Side-chain changes in a minibinder against a beech Copia-like domain protein

The target is a retrotransposon Copia-like N-terminal domain-containing protein from European beech, Fagus sylvatica, and the sequence used may represent one domain of it.

Target sequence: MAFESLSKQIIASITNSSLDDPPLSSPYYLHASDNSSLMLVNQPFTGDNFHSWFRSMAMGLTIKNKLEFVDGSIGPPKEGITSPLYPLWNRCNIVVNTWILNCVSKEIHAIVLYKPTTHEIWTILREKILSQ

The site includes a helix near the target's N-terminus, bearing Phe3, Ile10, Ile11 and Ile14, the proline-rich loop from Pro22 to Tyr28, and a further patch around Pro84, Leu85 and Leu88. The binder is a 70-residue minibinder that meets this surface with two helices.

Starting binder sequence: SKRETLERLLRELISLNRGRKFYADQLDAIARSGGRVSPEERRRAAAAWEKSRVAVKRKAAEAQRVLDEL

The two are predicted to dock like this:
């Protein structure tokens, strides 16, 4: 009884909500202002402005400490959805996907909407630059 | 015994969490440094914290499963 109660308290104290909050310098940290409506680039991507758009988006992502999700440095956890890291990765992947989608034309939005990772979206957009 | 197993898991959990706190403190110090730590060093510290957090969560789940069987 006392041992089981103490064991429960130890586990609970270690797994409290602060375990789920990454440190401020972590790429997994999300500020309260990092919501889905954020506009990192003022002008949507068009064919004529792609290089300036791409650079502006990369700078915005760097300021938000999220560039690593698009450049391939941070991918989905290898263990998949059962990984304790997966919820942290997934919320960042979704937020960054949304920020990119907010700043592209409707046509590009349709092409990349269903890609599962922001790295895949970023790769497609980069390839469009190189093919032009 | 299950009690002995739980005691071992709890000791391991406490030790892993001490390591996680160390890496979290390291990242907070990097944030306060005003950019004096290279991006590569910051990424390594973040990865160490992430690995330690995963280890703590896994051990806690393991301990919880044994506790539930008591």
């Amino acid at each position: 009884m006392a041992f089981e109660s103490l064991s429960k308290q130890i586990i609970a104290s270690i797994t409290n909500s602060s375990l789920d909050d990454p440190p401020l310098s972590s790429p997994y940290y999300l500020h309260a202002s990092d919501n889905s409506s954020l506009m990192l680039v003022n002008q949507p991507f068009t064919g004529d402005n792609f290089h300036s758009w791409f650079r502006s988006m990369a700078m915005g992502l760097t300021i938000k400490n999220k560039l690593e999700f698009v450049d391939g440095s941070i991918g989905p956890p290898k263990e998949g959805i059962t990984s304790p890291l997966y919820p942290l990765w997934n919320r960042c992947n979704i937020v960054v996907n949304t920020w990119i989608l907010n700043c592209v034309s409707k046509e590009i939005h349709a092409i990349v909407l269903y890609k599962p990772t922001t790295h895949e979206i970023w790769t497609i957009l980069r390839e469009k630059i190189l093919s032009q | 015994s299950k009690r002995e197993t739980l005691e071992r898991l709890l000791r391991e959990l406490i030790s892993l969490n001490r390591g996680r706190k160390f890496y979290a403190d390291q990242l907070d110090a990097i944030a306060r440094s005003g950019g004096r730590v290279s991006p590569e060093e910051r990424r390594r510290a973040a990865a160490a914290w992430e690995k330690s957090r995963v280890a703590v969560k896994r051990k806690a789940a393991e301990a919880q499963r044994v506790l539930d069987e008591l």

All structures and binding effects described here are computed, and none has been measured. Each step mutates the current lead, the best design so far, and is judged against it.

1. L70F changes the binder's last residue, a leucine resting on target Glu4. The mutation is predicted to be harmless, and the starting design remains the current lead. Phenylalanine reaches target Phe3 as well as Glu4, but an extra contact at a possibly mobile chain end may be worth little.

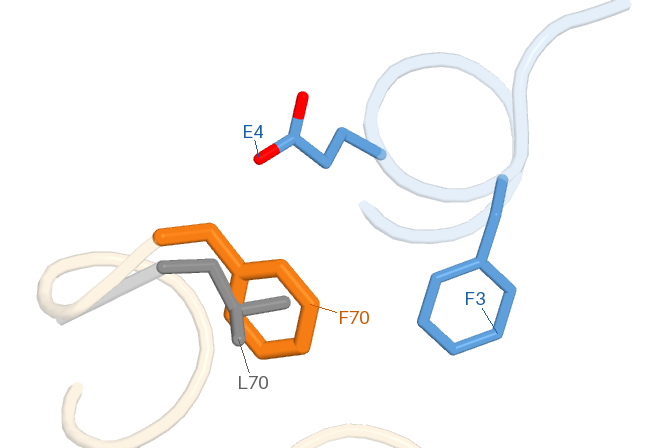
L70F near target Phe3 and Glu4, with the old binder laid onto the new pose, the old side chain gray, the new one orange and target residues blue. In every panel, a dashed line is a polar contact in that particular model; the text follows the consensus of the predictions, so the two can differ.

2. E7D/N17E alters the binder's first helix, where Glu7 touches target Phe3 and Asn17 touches target Ile14. The pair is predicted to be helpful and is carried forward. Both contacts persist, and Glu17 adds a hydrogen bond to target Ser18. That bond is a plausible source of the gain, although this step does not separate the mutations.

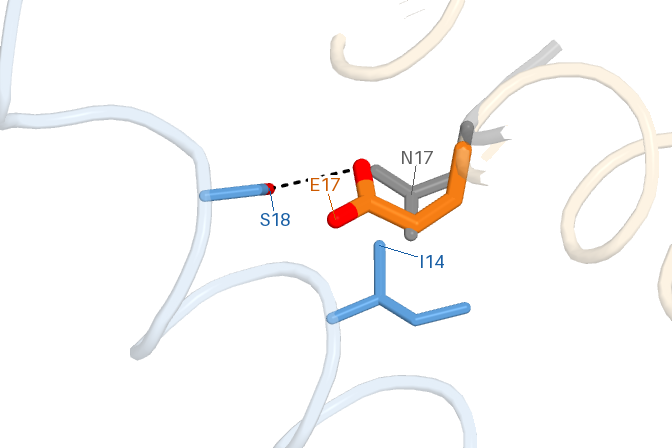
N17E beside target Ile14 and Ser18.

3. L6Q/L67Y replaces binder Leu6, which lies against target Phe3, and binder Leu67, which meets target Glu4, Ser7 and Lys8. The variant is expected to be a much weaker binder. It cannot be placed reliably on the target. A polar glutamine, a bulkier tyrosine or both may disturb packing along the target helix.

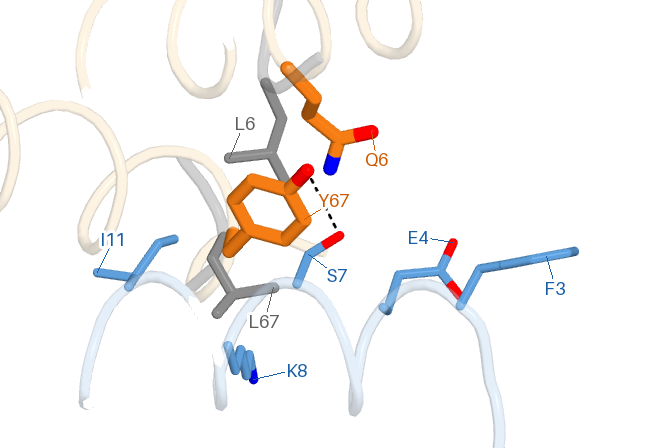
L6Q/L67Y with target Phe3, Glu4, Ser7, Lys8 and Ile11.

4. A31K lengthens a first-helix alanine that only grazes target Leu24 and Ser25. This is predicted to be very harmful, and no dependable binding arrangement emerges. There may be too little room for a long side chain beside the target loop.

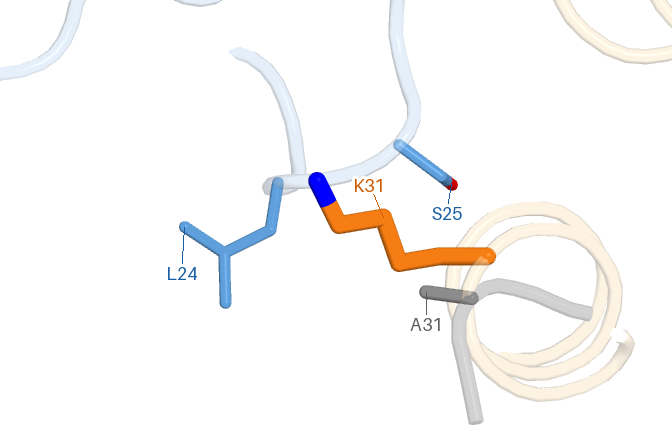
A31K next to target Leu24 and Ser25.

5. R42L/W49V changes the second helix, where Arg42 forms a salt bridge with target Glu68 and Trp49 covers target Pro22, Pro23 and Leu88. A far weaker binder is expected, with its position on the target unresolved. Valine probably cannot replace a broad aromatic ring against prolines, but losing the salt bridge could also contribute.

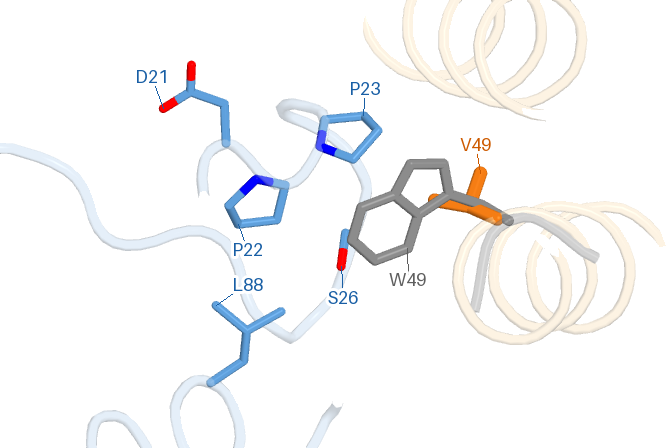
W49V, laid onto the earlier design's pose, near target Pro22, Pro23 and Leu88.

6. E17V replaces the binder glutamate that touches target Ile14 and hydrogen-bonds to target Ser18. The change is predicted to be severely harmful and leaves the complex uncertain. Valine's side chain cannot form hydrogen bonds and its branching suits helices poorly, either of which might explain the loss.

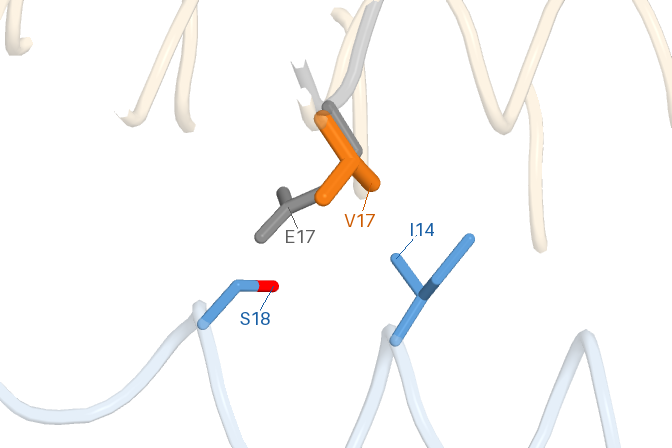
E17V, laid onto the earlier design's pose, with target Ile14 and Ser18.

7. R58S shortens a second-helix arginine that pairs with target Glu79. The result is expected to be a much weaker binder, for which no trustworthy placement is found. Serine presumably lacks the reach, and perhaps the charge, to engage this part of the target.

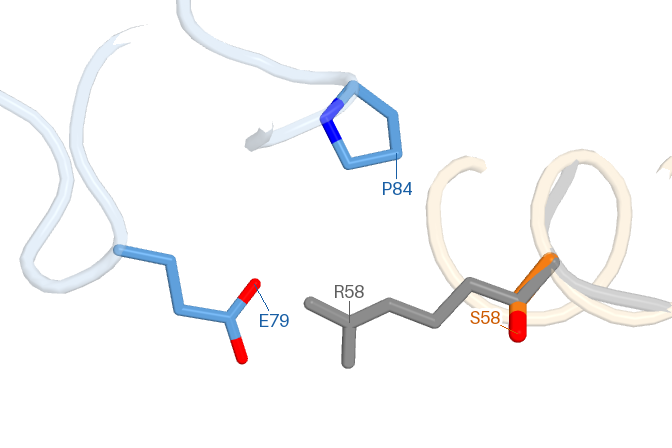
R58S, laid onto the earlier design's pose, near target Glu79 and Pro84.

8. A46L enlarges a second-helix alanine that just brushes target Pro27. It is predicted to be helpful and joins the current lead. Leucine settles against that proline, while binder Trp49 gains contact with target Tyr28, binder Glu50 hydrogen-bonds to the same tyrosine, and binder Arg58 meets target Pro84. Filling a small hydrophobic gap seems to seat the neighbouring helical turns better.

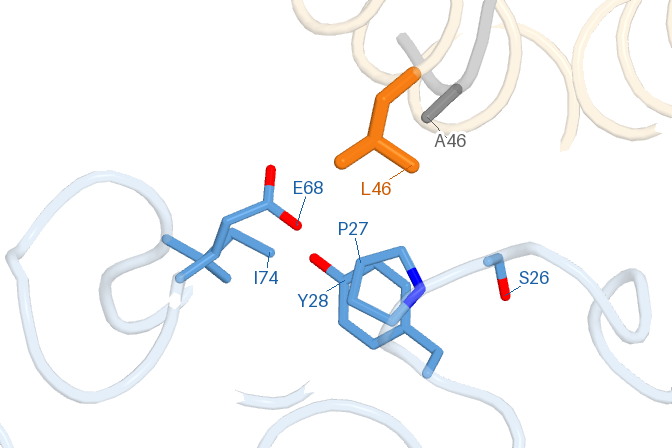
A46L among target Ser26, Pro27, Tyr28, Glu68 and Ile74.

9. A63W puts tryptophan where a second-helix alanine touches target Ile11. A weaker binder is expected. The ring still meets Ile11, but binder Leu67 loses contact with target Ser7, suggesting that the added bulk wedges the helices apart.

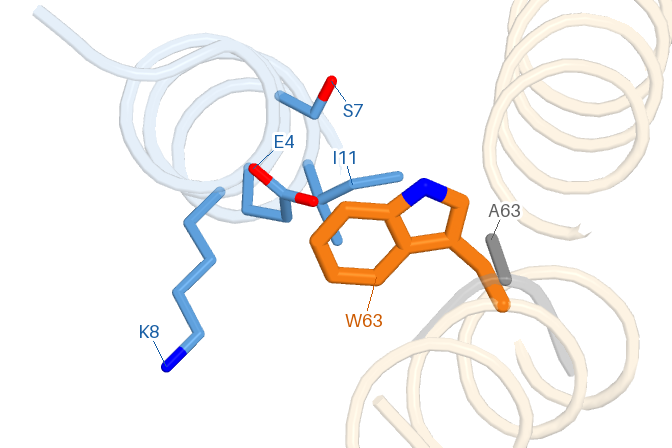
A63W with target Glu4, Ser7, Lys8 and Ile11.

10. R18A trims a first-helix arginine that has no lasting contact with the target. The mutation is predicted to be harmless but is not retained. Alanine likewise stays clear of the target, consistent with a position outside the interface.

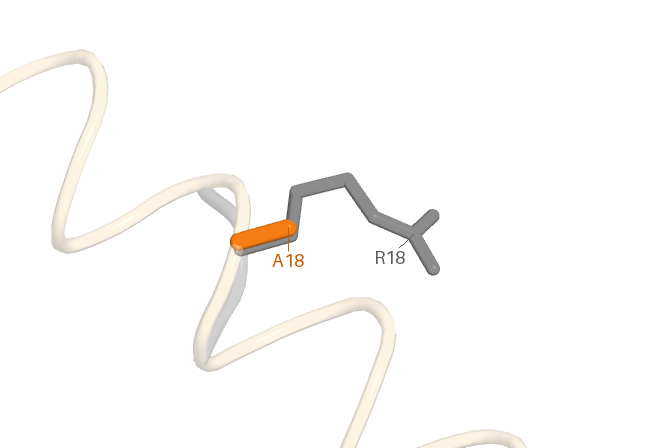
R18A, with no target residue close enough to be drawn.

11. R53A removes a second-helix arginine that forms a salt bridge with target Asp20 and leans on target Leu88. This too is predicted to be harmless, and the current lead stands. Alanine touches target Leu19, and binder Glu17 gains a hydrogen bond to target Ser17. These contacts may compensate, or the salt bridge may contribute little.

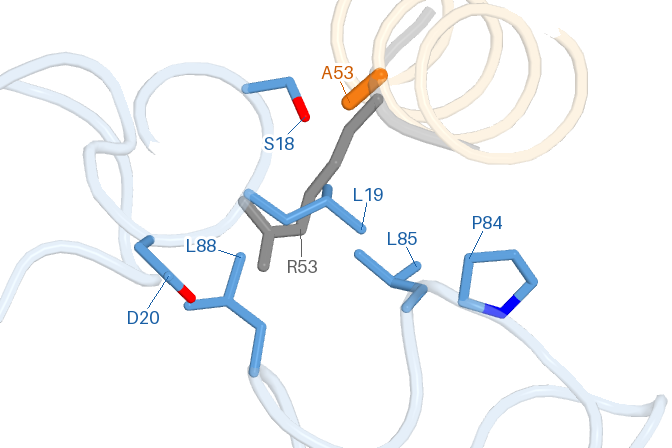
R53A near target Leu19, Asp20 and Leu88.

12. D7E restores the original glutamate where binder Asp7 touches target Phe3. The variant is expected to be neither a stronger nor a weaker binder, so Asp7 stays. Glutamate makes the same contact, which points to N17E as the useful mutation in step 2.

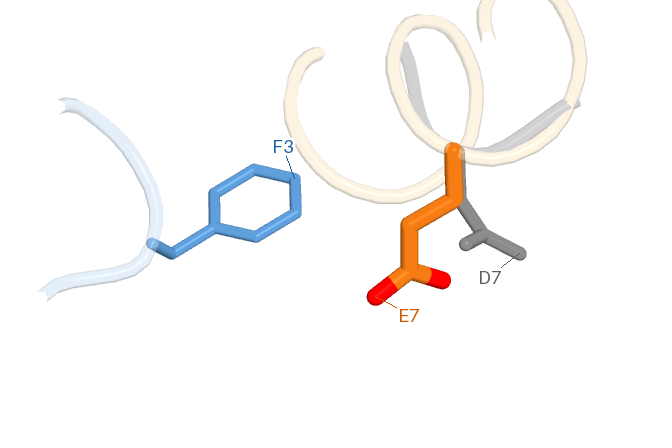
D7E beside target Phe3.

13. E50K/R58N changes binder Glu50, which hydrogen-bonds to target Tyr28 and lies against both it and target Leu85, and binder Arg58, which rests on target Pro84. Together they are predicted to be very harmful. Lys50 keeps the packing without the hydrogen bond, and Asn58 scarcely reaches the proline. Either loss could be responsible.

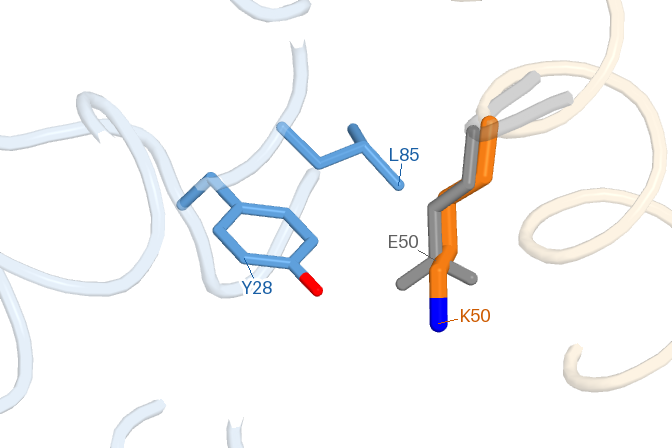
E50K with target Tyr28 and Leu85.

14. R3I/L6Y replaces binder Arg3 and Leu6, both in contact with target Phe3. The design is expected to be a weaker binder. Ile3 makes no consistent contact, whereas Tyr6 spans target Phe3, Ser7 and Ile11. Binder Leu10, Leu13 and Ile14 lose their respective contacts with target Ser7, Ile11 and Ile10. Tyrosine may displace its neighbours, though its effect cannot be separated from that of R3I.

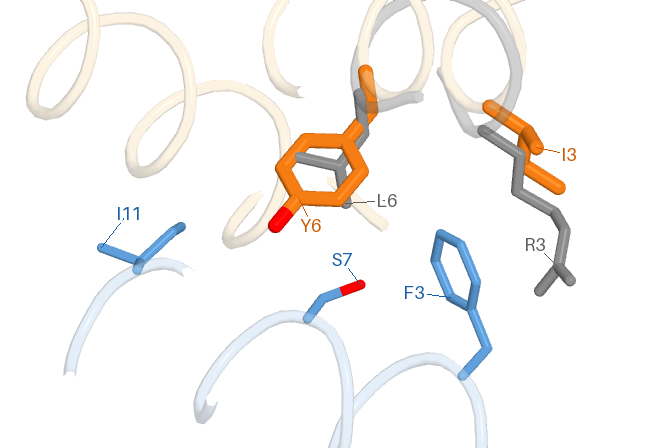
R3I/L6Y near target Phe3, Ser7 and Ile11.

15. I14Y exchanges the binder isoleucine that sits against target Ile10. The substitution is predicted to be highly harmful. Tyrosine finds no stable partner on the target, so the position appears to suit a compact aliphatic side chain better than a long aromatic one.

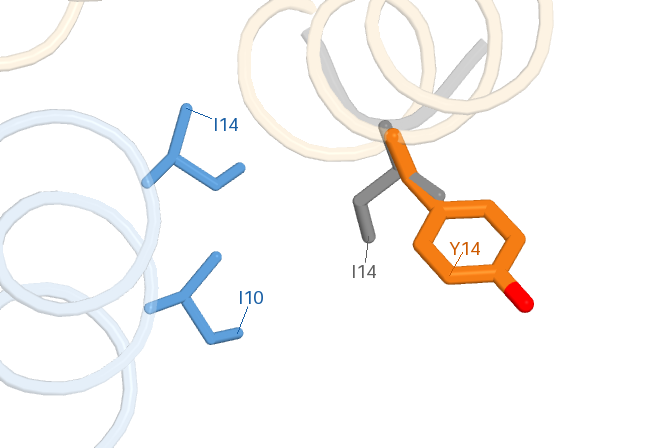
Binder mutation I14Y with target Ile10 and Ile14.

16. L46K/R58N alters binder Leu46 and Arg58, which rest on target Pro27 and Pro84 respectively. A much weaker binder is expected, and its binding geometry is uncertain. A charge may be unwelcome against the first proline, but R58N, shared with step 13, could account for the damage.

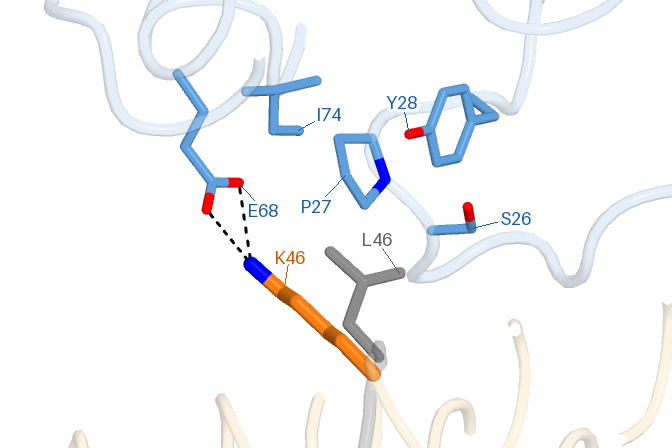
L46K near target Pro27, Tyr28, Glu68 and Ile74.

17. A31L/K57R changes binder Ala31, in marginal contact with target Ser25, and binder Lys57, which touches target Asp20 and Pro84 and forms a salt bridge with the aspartate. The combination is predicted to be very harmful and yields no reliable complex. Arginine preserves the charge, so crowding at position 31 is a reasonable suspicion given step 4, but neither mutation is isolated.

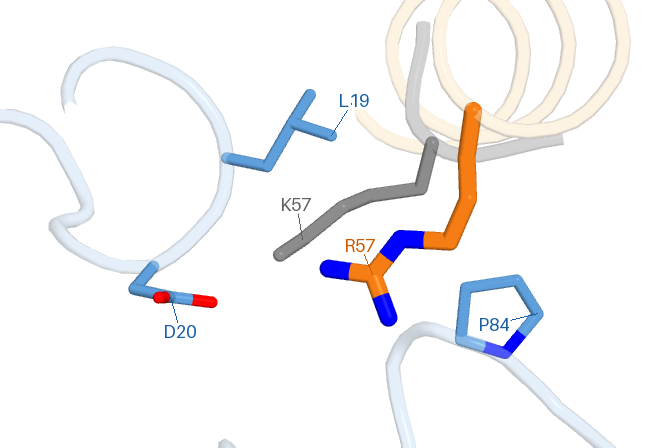
K57R with target Leu19, Asp20 and Pro84.

18. K57L replaces the same binder lysine, with its salt bridge to target Asp20 and contact with target Pro84. The variant is expected to be a stronger binder and becomes the current lead. Leucine nestles among target Thr15, Ser18, Leu19 and Pro84. Binder Glu17 and Arg20 gain hydrogen bonds to target Ser17, and binder Arg53 gains one to the backbone of target Ser18. This closer fit apparently outweighs the lost ion pair.

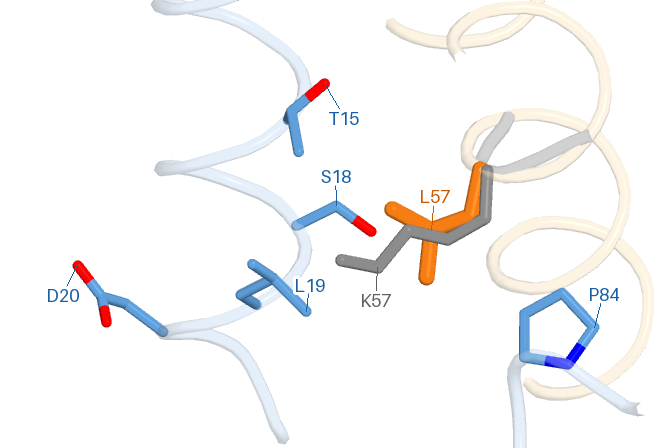
K57L among target Thr15, Ser18, Leu19, Asp20 and Pro84.

19. V54K/R58S changes binder Val54 and Arg58, both against target Pro84. The pair is predicted to be harmful and is not kept. Lys54 retains that contact and forms a salt bridge with target Glu79, while Ser58 has no persistent partner. Binder Ala24 gains contact with target Pro23 and binder Arg53 hydrogen-bonds to the backbone of target Pro84, but binder Trp49 loses target Leu88. The new interactions seem not to repay the lost packing.

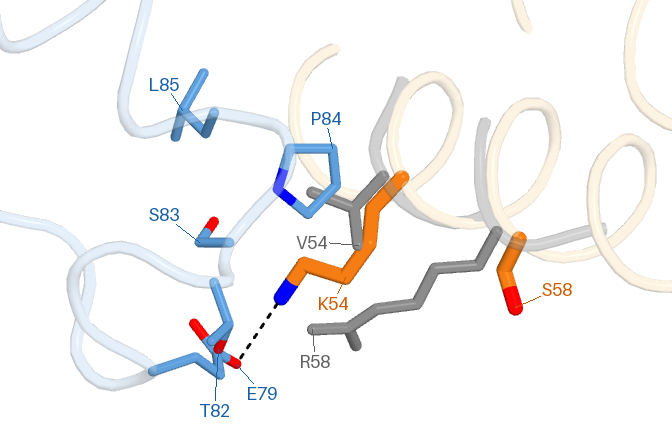
V54K/R58S near target Glu79, Pro84 and Leu85.

The best design overall is that of step 18, carrying E7D/N17E/A46L/K57L. It is expected to be a far stronger binder than the starting design, and its interface is modelled with confidence.

Final binder sequence: SKRETLDRLLRELISLERGRKFYADQLDAIARSGGRVSPEERRRALAAWEKSRVAVLRKAAEAQRVLDEL

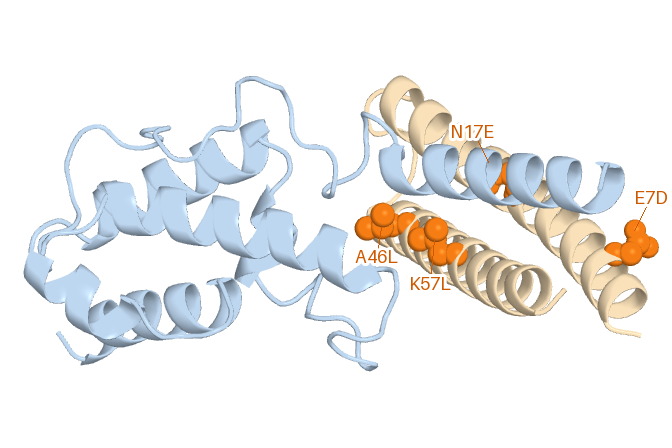
The whole final complex, with the target pale blue, the binder pale orange and side chains that differ from the start as orange spheres.

Along the target's N-terminal helix, the predictions favor a binder face of modest aliphatic side chains: Leu6, Leu10, Leu13, Ile14, Ala63 and Leu67. They also favor glutamate at binder position 17, within hydrogen-bonding reach of target Ser17 or Ser18. Against the proline-rich loop, the preferred binder combines hydrophobic Leu46, aromatic Trp49 and Glu50 as a hydrogen-bond partner for target Tyr28, although the last two are only mutated alongside other residues. Around target Leu19 and Pro84, the predictions prefer leucine to lysine at binder position 57, with Val54 and the long Arg58 alongside.

The changes to avoid, on these predictions, are large aromatics at binder positions 14 and 63, valine at 17, a short side chain at 58 and probably any enlargement of Ala31. Tyrosine at 6 or 67 is also suspect, on the evidence of paired mutations. The substitutions tried at binder positions 7, 18, 53 and 70 make little predicted difference, and salt bridges to target Asp20 appear dispensable.